Antibody variants against the nucleoside-triphosphatase THEP1

The target was nucleoside-triphosphatase THEP1 from Sulfolobaceae: MLEESKNALRVFITGNPGVGKTTILLFLINKLSENNYKVAGFYCPEVRENGRRIGFRIVDITTNEGDWLAKENAPGRVKIGKYTVLEDSAKRITEITLSNINKADVLAIDEIGPMELKIPTIKKLIETILNNQKPLIAVLHRTQKPMGGRIYVITVENRDSIKYEILNYILSSLD

The starting antibody Fv, with its heavy chain (HC) and light chain (LC) each numbered sequentially, was: VH: QITLKESGPTLVKPTQTLTLTCTFSGFSLSTKGVAGSWIRQPPGKALEWLASIFSDDDKNYNPSLKSRLTVTKDTSKNQVVLTMTNMDPVDTATYYCARWYNGAFDYWGQGTLVTVSS VL: DIQMTQSPSSLSTSVGDRVTITCRASQDVYILLAWYQQKPGKAPKLLIYDADVLYSGVASRFSGSGSGTDFTFTISSLQPEDVATYFCQQNLLMRITFGQGTKLEIK

Folding the sequences together gives this model.
């Protein structure tokens, strides 16, 4: 295949909750940036108080700008489980992410999952990124079916070593 | 042997602009994934990262100091240059250049103490 | 800004003792953390990166552990040449901050 497949590089990271998927994604993003690849996308870190999860933030990867995505006991019309979606905050951060996609070499998402897909502005951003031809690295919730690409299943046993295997695959594919 | 050496003035008056040069030996600033970086340390205080510049000229600045900092490089001379405007006595510190690679600063210069006083 | 807070600020102990220094991040930095040694009048030296990876040429008595917000640096058996100040450093999304340091002395 000299003209070589035009399928965009797709790397999906999956596994059980709490196994370290976000840790691996952010490790990969830092290593890609060190190798002069610009990364755009978002991630959704948990916020905890006294060991109890009270919500999630959304953070733009390019700018590190973040805000609340969903928070328990907050005022608002849209709810997902015990969390209220902070729609204006989510829209603001997703607009920042959208503005950086065209300049990026690699796109990244944490997480393609049930909560994110129920929030309309986040779902639209995920679909925009998935339909983009640029390389993508995404954390995929264990309930989501893969859409092609290379899939890595993270376990407690492999999480310390598998990040280097993933990194080597990505770097060799981007050459 | 990889070495880094800071050069520039050791005494600066308040409001003046500081210019420091770091000369790298034993590797090239064109190396992918490497950044030339500046970090300072006030006497008895924590290290404070100032700026980094990558081989593709991508620049990162400490957000709290960004309006005062410019980092540039000259690959042909293997040098990184820091400019810091409007110096104040609180900016008195040892200024280090360092190489960023693979998640950390793996090589450091010996540092140069810059004193800001009238 | 992500603040890095070290404990203790100073420590005095005996040769051969196990030394433990902690670093706490104000938010999750995952594993994106390094440890440095700085002797008086000298530049820092890298000891550990990515939370637990020993830098090449660094003695095996040094180790790191942790993830998220809580990190630990350990010297398994203190040697006289280990008198120094030790710093942690996070690099989440290339935004670098350092801990305030822990000064280690021998009794």
């Amino acid at each position: 295949m000299l003209e070589e497949s035009k399928n965009a590089l797709r790397v999906f990271i999956t596994g059980n909750p709490g196994v370290g998927k976000t840790t691996i994604l952010l490790f990969l993003i830092n290593k890609l940036s060190e190798n002069n690849y610009k990364v755009a996308g978002f991630y959704c870190p948990e916020v905890r108080e006294n060991g109890r999860r009270i919500g999630f933030r959304i953070v733009d990867i390019t700018t590190n700008e973040g805000d609340w995505l969903a928070k328990e006991n907050a005022p608002g019309r849209v709810k997902i489980g015990k969390y209220t979606v902070l729609e204006d905050s989510a829209k603001r951060i997703t607009e920042i992410t959208l503005s950086n996609i065209n300049k990026a070499d690699v796109l990244a998402i944490d997480e393609i999952g049930p909560m994110e897909l129920k929030i309309p502005t986040i779902k639209k951003l995920i679909e925009t990124i998935l339909n983009n031809q640029k390389p993508l690295i995404a954390v995929l919730h264990r309930t989501q079916k893969p859409m092609g690409g290379r899939i890595y299943v993270i376990t407690v046993e492999n999480r310390d070593s598998i990040k280097y295997e993933i990194l080597n695959y990505i770097l060799s594919s981007l050459d | 042997q990889i070495t880094l050496k800071e050069s520039g003035p050791t005494l600066v008056k308040p409001t003046q602009t500081l210019t420091l040069t770091c000369t790298f030996s034993g590797f090239s600033l064109s190396t992918k994934g490497v950044a030339g970086s500046w970090i300072r340390q006030p006497p008895g205080k924590a290290l404070e990262w100032l700026a980094s510049i990558f081989s593709d000229d991508d620049k990162n600045y400490n957000p709290s100091l960004k309006s005062r900092l410019t980092v540039t490089k000259d690959t042909s001379k293997n040098q990184v240059v820091l400019t810091m405007t409007n110096m104040d006595p609180v900016d008195t510190a040892t200024y280090y250049c360092a190489r960023w690679y693979n998640g950390a600063f793996d090589y450091w210069g010996q540092g140069t103490l810059v004193t800001v006083s009238s | 800004d992500i603040q890095m807070t070290q404990s203790p600020s100073s420590l005095s102990t005996s040769v051969g003792d196990r030394v433990t220094i902690t670093c706490r991040a104000s938010q999750d930095v995952y594993i994106l953390l390094a440890w440095y040694q700085q002797k008086p009048g000298k530049a820092p030296k890298l000891l550990i990166y990515d939370a637990d990876v020993l830098y090449s040429g660094v003695a095996s008595r040094f180790s790191g552990s942790g993830s998220g917000t809580d990190f630990t640096f350990t010297i398994s058996s203190l040697q006289p040449e280990d008198v120094a100040t030790y710093f942690c450093q996070q690099n989440l999304l290339m935004r670098i901050t350092f801990g305030q340091g822990t000064k280690l002395e021998i009794k």

All structures and binding effects described here were predicted by computation rather than measured.

Round 1. The mutation LC I31W, in CDR-L1, was predicted to destabilize the complex severely. In the starting design, LC Ile31 rested against target Thr23 and Lys163. With tryptophan there, the model could not place the antibody reliably, so there were no new contacts to inspect. A plausible reading was that a space suited to a compact, branched side chain could not take a broad indole ring. The starting design remained the running best.

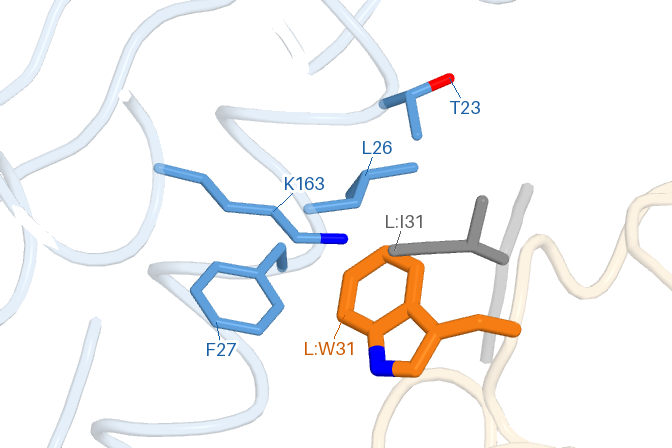
LC I31W is shown with the old side chain in gray, the new one in orange, and target Thr23, Leu26, Phe27 and Lys163 in blue. Each close-up shows one of several predicted models, with close polar atoms joined by dashes; a bond that most other predictions lack is treated as absent in the text.

Round 2. LC Y30K made the antibody far less likely to bind, by the model. LC Tyr30 had lain across target Thr22, Thr23, Leu26 and Tyr43, whereas the lysine variant had no dependable binding position. Threonine methyl groups and a leucine side chain offer a good surface for an aromatic ring, and a flexible, charged lysine probably could not reproduce that fit. The mutation was dropped.

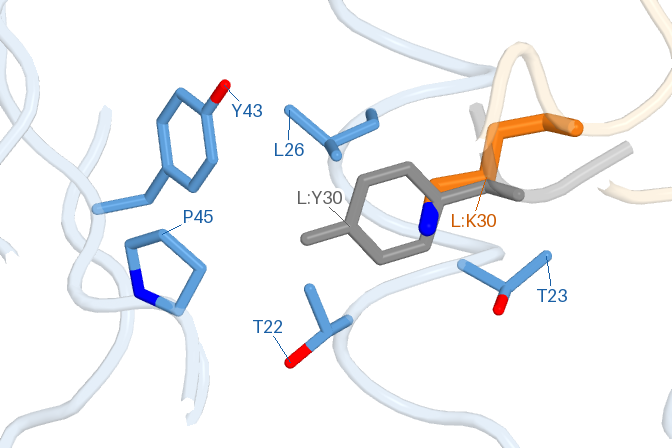
LC Y30K is shown beside target Thr22, Thr23, Leu26, Tyr43 and Pro45.

Round 3. HC D56N, in CDR-H2, was predicted to stabilize the complex. Aspartate and asparagine are similar in shape, and both sat against target Asn36, so the direct contact did not explain the gain. Nearby, HC Asp58 gained a salt bridge to target Lys38, while elsewhere the backbone of HC Asn102 lost its hydrogen bond to target Glu34. Removing a negative charge from an acidic loop may have let it settle more favorably against the target. This variant became the running best.

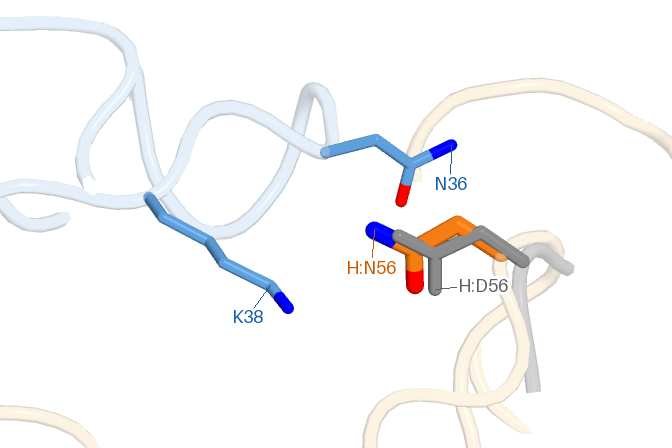
HC D56N is shown with target Asn36 and Lys38.

Round 4. Adding HC K32R, in CDR-H1, made binding more likely, by the model. The lysine had touched target Asn35 and hydrogen-bonded to target Tyr37. Arginine kept those interactions, added a hydrogen bond to the backbone of Asn35, and leaned against Tyr37. Its flat guanidinium group can donate hydrogen bonds while lying against a neighbor, which may have helped in this setting. LC Met94 also came into contact with target Glu34, so the benefit need not have been local. The mutation was carried forward with HC D56N.

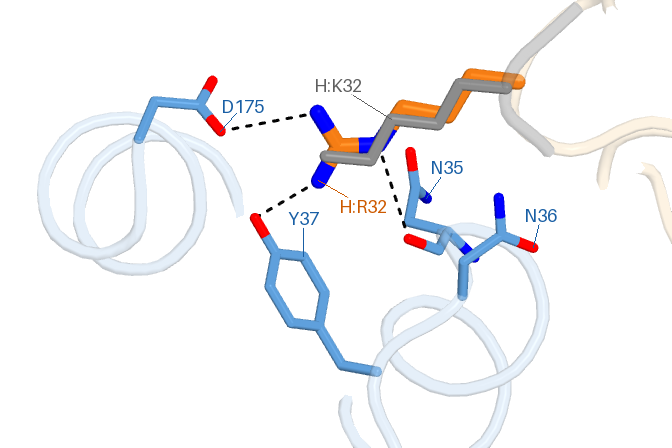
HC K32R is shown among target Asn35, Asn36, Tyr37 and Asp175.

Round 5. A large destabilization was predicted for LC Y30W. The tyrosine's contacts with target Thr22, Thr23, Leu26 and Tyr43 gave way to a complex too uncertain to interpret. Since tryptophan is also aromatic, a ring alone seemed insufficient. Together with the lysine result, this suggested that the site depended on the particular size and shape of tyrosine. The running best kept LC Tyr30.

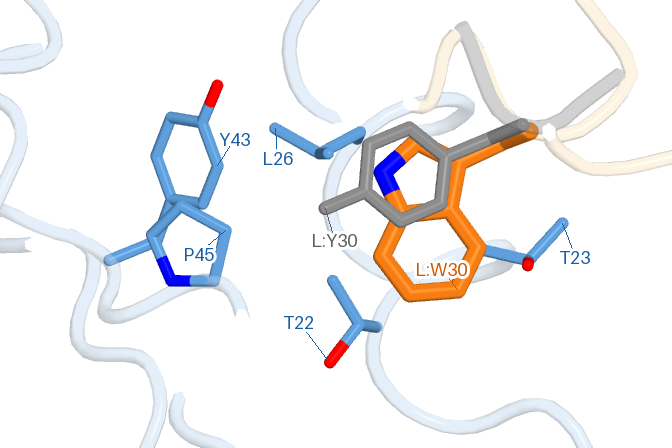
LC Y30W is shown with the variant laid onto the earlier design's pose, near target Thr22, Thr23, Leu26, Tyr43 and Pro45.

Round 6. With HC F54K, in CDR-H2, the model judged the antibody more likely to bind. The phenylalanine had only grazed target Glu34 and Asn36, whereas lysine reached the backbone of target Ser33 and formed a hydrogen bond. HC Arg32 lost its packing against target Asn35. The likely advantage lay in exchanging an underused hydrophobic ring for a long hydrogen-bond donor at the polar end of a target helix. The running best now carried HC D56N, K32R and F54K.

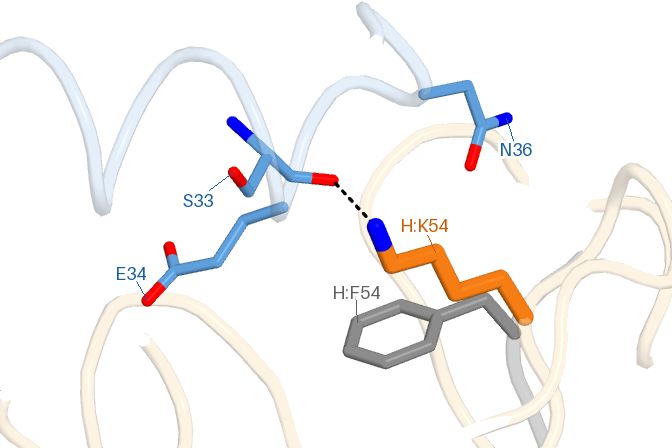
HC F54K is shown next to target Ser33, Glu34 and Asn36.

Round 7. HC R32K, a return to lysine, left the predicted stability essentially unchanged. Arginine had hydrogen-bonded to the backbone of target Asn35 and had both bonded to and rested on target Tyr37. Lysine kept the Tyr37 hydrogen bond, lay against Asn35 and formed a salt bridge with target Asp175. These arrangements appeared comparable, so the advantage of arginine in round 4 may have depended on its surroundings, which now included HC Lys54. The running best retained arginine.

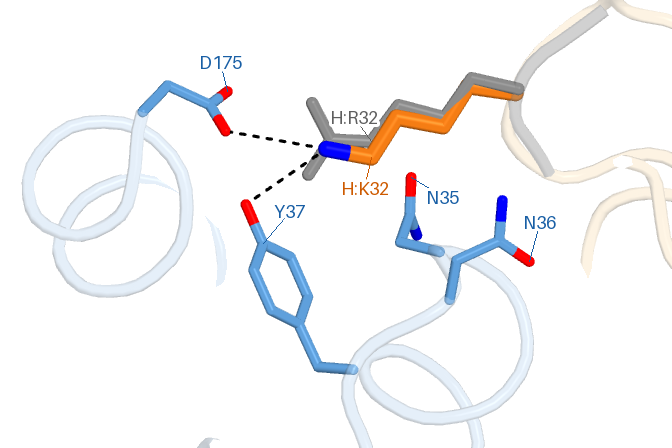
HC R32K is shown with target Asn35, Asn36, Tyr37 and Asp175.

Round 8. After HC N56L, the antibody was about as likely to bind as before, by the model. Leucine sat against target Asn36 as asparagine had, and its backbone added a hydrogen bond to that residue. HC Arg32 traded its bond to the backbone of target Asn35 for one to the side chain, and stopped packing against target Tyr37. Tolerance of leucine fitted the idea that losing the charge at HC position 56 mattered more than gaining an amide. The mutation was not carried forward.

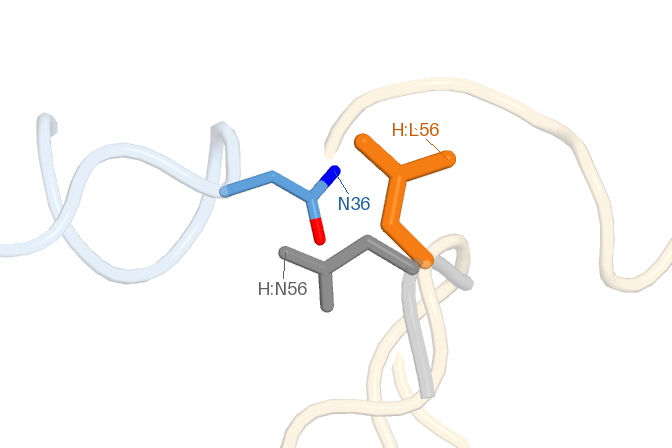
HC N56L is shown beside target Asn36.

Round 9. LC L92Y, in CDR-L3, was predicted to destabilize the complex greatly. Tyrosine preserved the leucine's contact with target Leu26 and added a hydrogen bond to target Tyr43. LC Ile31 also reached target Phe27, and LC Asp50 bonded to target Tyr164. However, HC Arg32 lost its hold on target Tyr37, and HC Trp100 lost its hydrogen bond to target Glu34. The larger side chain may have shifted the antibody, gaining LC contacts at the expense of more valuable HC ones. LC Leu92 stayed.

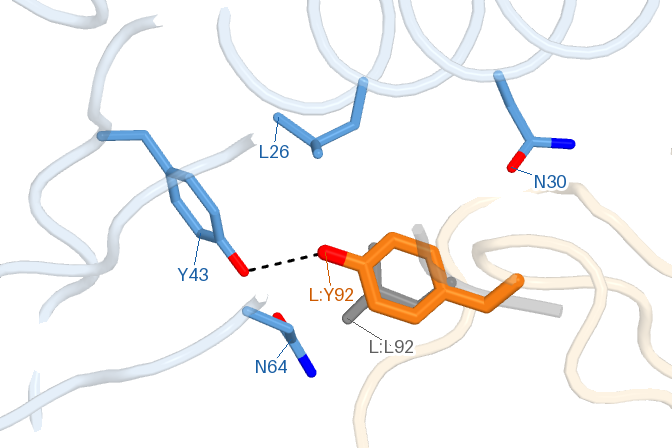
LC L92Y is shown among target Leu26, Asn30, Tyr43 and Asn64.

Round 10. The model rated LC L93N far less likely to bind than the running best. Leucine had nestled against target Tyr43, Ile61 and Asn64 while its backbone hydrogen-bonded to target Asn30. Asparagine kept the backbone bond and added a hydrogen bond to Asn64, but lost the packing. Among other shifts, HC Arg32 let go of target Tyr37, and LC Leu32 came away from target Leu26. A polar interaction apparently could not replace the burial of leucine in this partly hydrophobic patch, and the mutation was discarded.

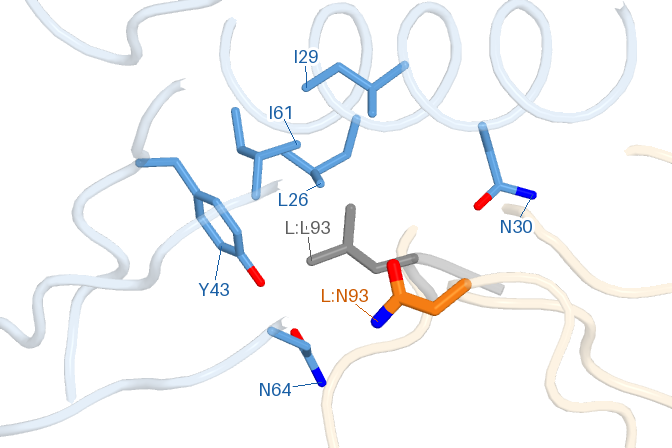
LC L93N is shown with target Leu26, Ile29, Asn30, Tyr43, Ile61 and Asn64.

Round 11. For LC L92D, the prediction was a much less stable complex. Where leucine had met target Leu26, aspartate made no lasting contact. Despite some new contacts elsewhere, the hydrogen bonds from HC Trp100 to target Glu34 and from HC Asn102 to target Lys31 disappeared, as did the contact between LC Tyr30 and target Thr22. A carboxylate is costly to bury against a hydrocarbon surface. Read alongside round 9, the result suggested a need for a nonpolar side chain of moderate size. The running best was unchanged.

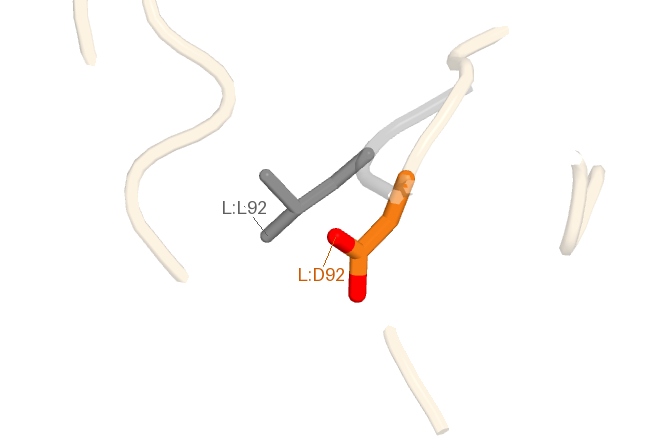
LC L92D is shown with the old binder laid onto the new pose, and no target residue close enough to be drawn.

Round 12. HC G103S, in CDR-H3, was predicted neither to stabilize nor to destabilize the complex appreciably. Glycine had hydrogen-bonded to target Glu34 through its backbone. Serine retained that bond and added side-chain bonds to target Lys31 and Glu34. Meanwhile, HC Arg32 gained packing against target Asn35 but lost its bond to that residue's backbone and its packing against target Tyr37. Those losses, or the cost of stripping water from a hydroxyl, may have offset the new bonds. Glycine was retained.

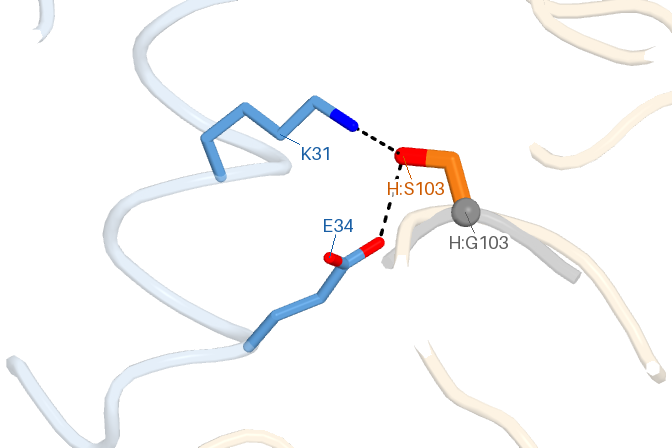
HC G103S is shown near target Lys31 and Glu34.

Round 13. HC G33L, in CDR-H1, sharply reduced the modelled likelihood of binding. Glycine had only brushed target Glu34 and Asn35. Leucine pressed against both, while LC Met94 lost its contact with Glu34. These changes did not readily explain so large a penalty. Glycine permits close approaches and backbone angles that other residues disfavor, so leucine may have crowded the site or strained the loop. The running best kept HC Gly33.

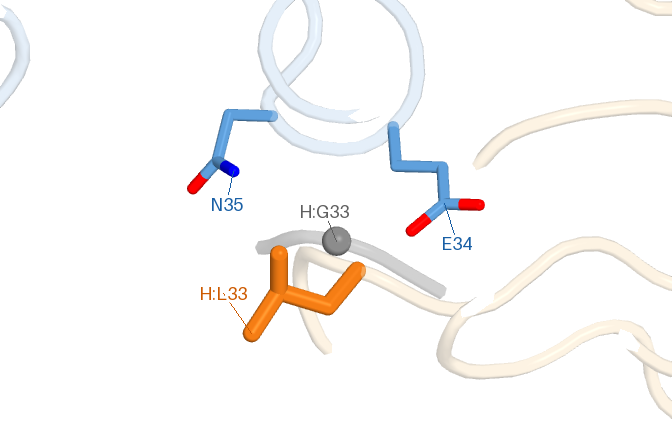
HC G33L is shown beside target Glu34 and Asn35.

Round 14. LC Y30L was expected to destabilize the complex strongly. In the running best, tyrosine covered target Thr22, Thr23 and Leu26, but leucine reached only Thr23 and Leu26. LC Ile31 gained contact with target Phe27, and LC Asn91 bonded to target Glu34. Against that, HC Trp100 and HC Asn102 lost their hydrogen bonds to the target, and HC Arg32 no longer rested on target Tyr37. Hydrophobicity alone seemed no better a substitute for the shape of tyrosine than aromaticity had been, and the mutation was dropped.

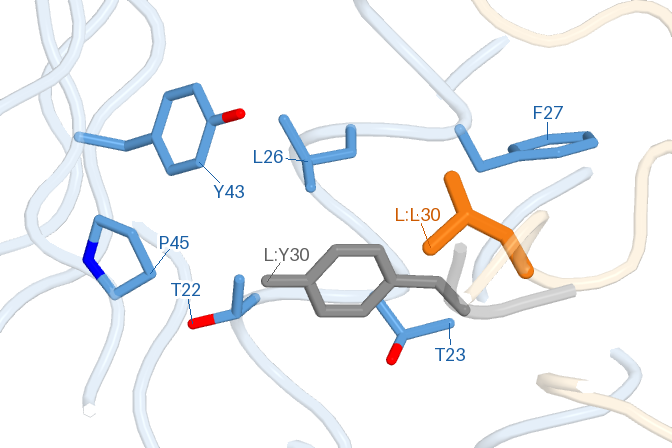
LC Y30L is shown with target Thr22, Thr23, Leu26, Phe27, Tyr43 and Pro45.

Round 15. With LC L93S, binding was far less likely, by the model. Serine made only glancing contact with target Asn30 and Asn64, losing both the leucine's backbone bond to Asn30 and its packing against target Tyr43, Ile61 and Asn64. Amid other gains and losses, LC Leu32 parted from target Leu26, and HC Trp100 lost its bond to target Glu34. As with asparagine, the probable cause was the loss of nonpolar bulk. LC Leu93 was kept.

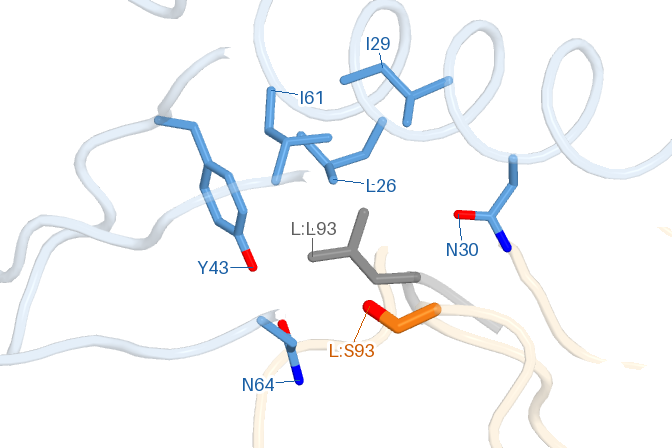
LC L93S is shown among target Leu26, Ile29, Asn30, Tyr43, Ile61 and Asn64.

The best design overall was the round 6 variant, carrying HC K32R, F54K and D56N with an unchanged LC. Its interface was modelled with confidence, and it was predicted to be far more likely to bind than the starting design.

Its sequence was: VH: QITLKESGPTLVKPTQTLTLTCTFSGFSLSTRGVAGSWIRQPPGKALEWLASIKSNDDKNYNPSLKSRLTVTKDTSKNQVVLTMTNMDPVDTATYYCARWYNGAFDYWGQGTLVTVSS VL: DIQMTQSPSSLSTSVGDRVTITCRASQDVYILLAWYQQKPGKAPKLLIYDADVLYSGVASRFSGSGSGTDFTFTISSLQPEDVATYFCQQNLLMRITFGQGTKLEIK

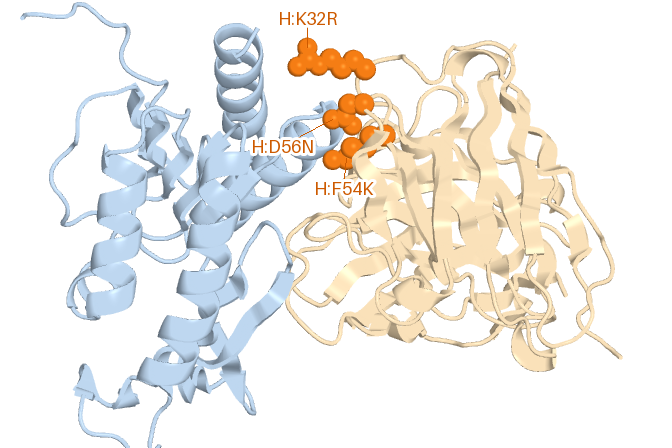
The whole final complex is shown with the target in pale blue, the binder in pale orange, and the side chains changed by HC K32R, F54K and D56N as orange spheres.

Taken together, the predictions favored closely fitted packing from the LC. This meant a tyrosine at LC position 30 over target Thr22, Thr23 and Leu26, and medium-sized aliphatic side chains nearby: LC Ile31 against target Thr23 and Lys163, LC Leu92 against target Leu26, and LC Leu93 against target Tyr43, Ile61 and Asn64. Polar contacts held the middle of the site, where the LC Asn91 and Leu93 backbones met target Asn30, LC Asp50 and HC Asn102 met target Lys31, and HC Trp100 and the HC Gly103 backbone met target Glu34. Most of these polar contacts were not tested directly.

Around target Ser33 to Lys38, the predictions favored a long, basic side chain at HC position 32, lysine over phenylalanine at HC position 54, and an uncharged residue at HC position 56. They accepted either glycine or serine at HC position 103. They argued against bulk at HC Gly33, against replacing LC Tyr30, against large aromatics at LC positions 31 and 92, and against small polar or charged residues in place of LC Leu92 or Leu93, even when the replacement offered a new hydrogen bond.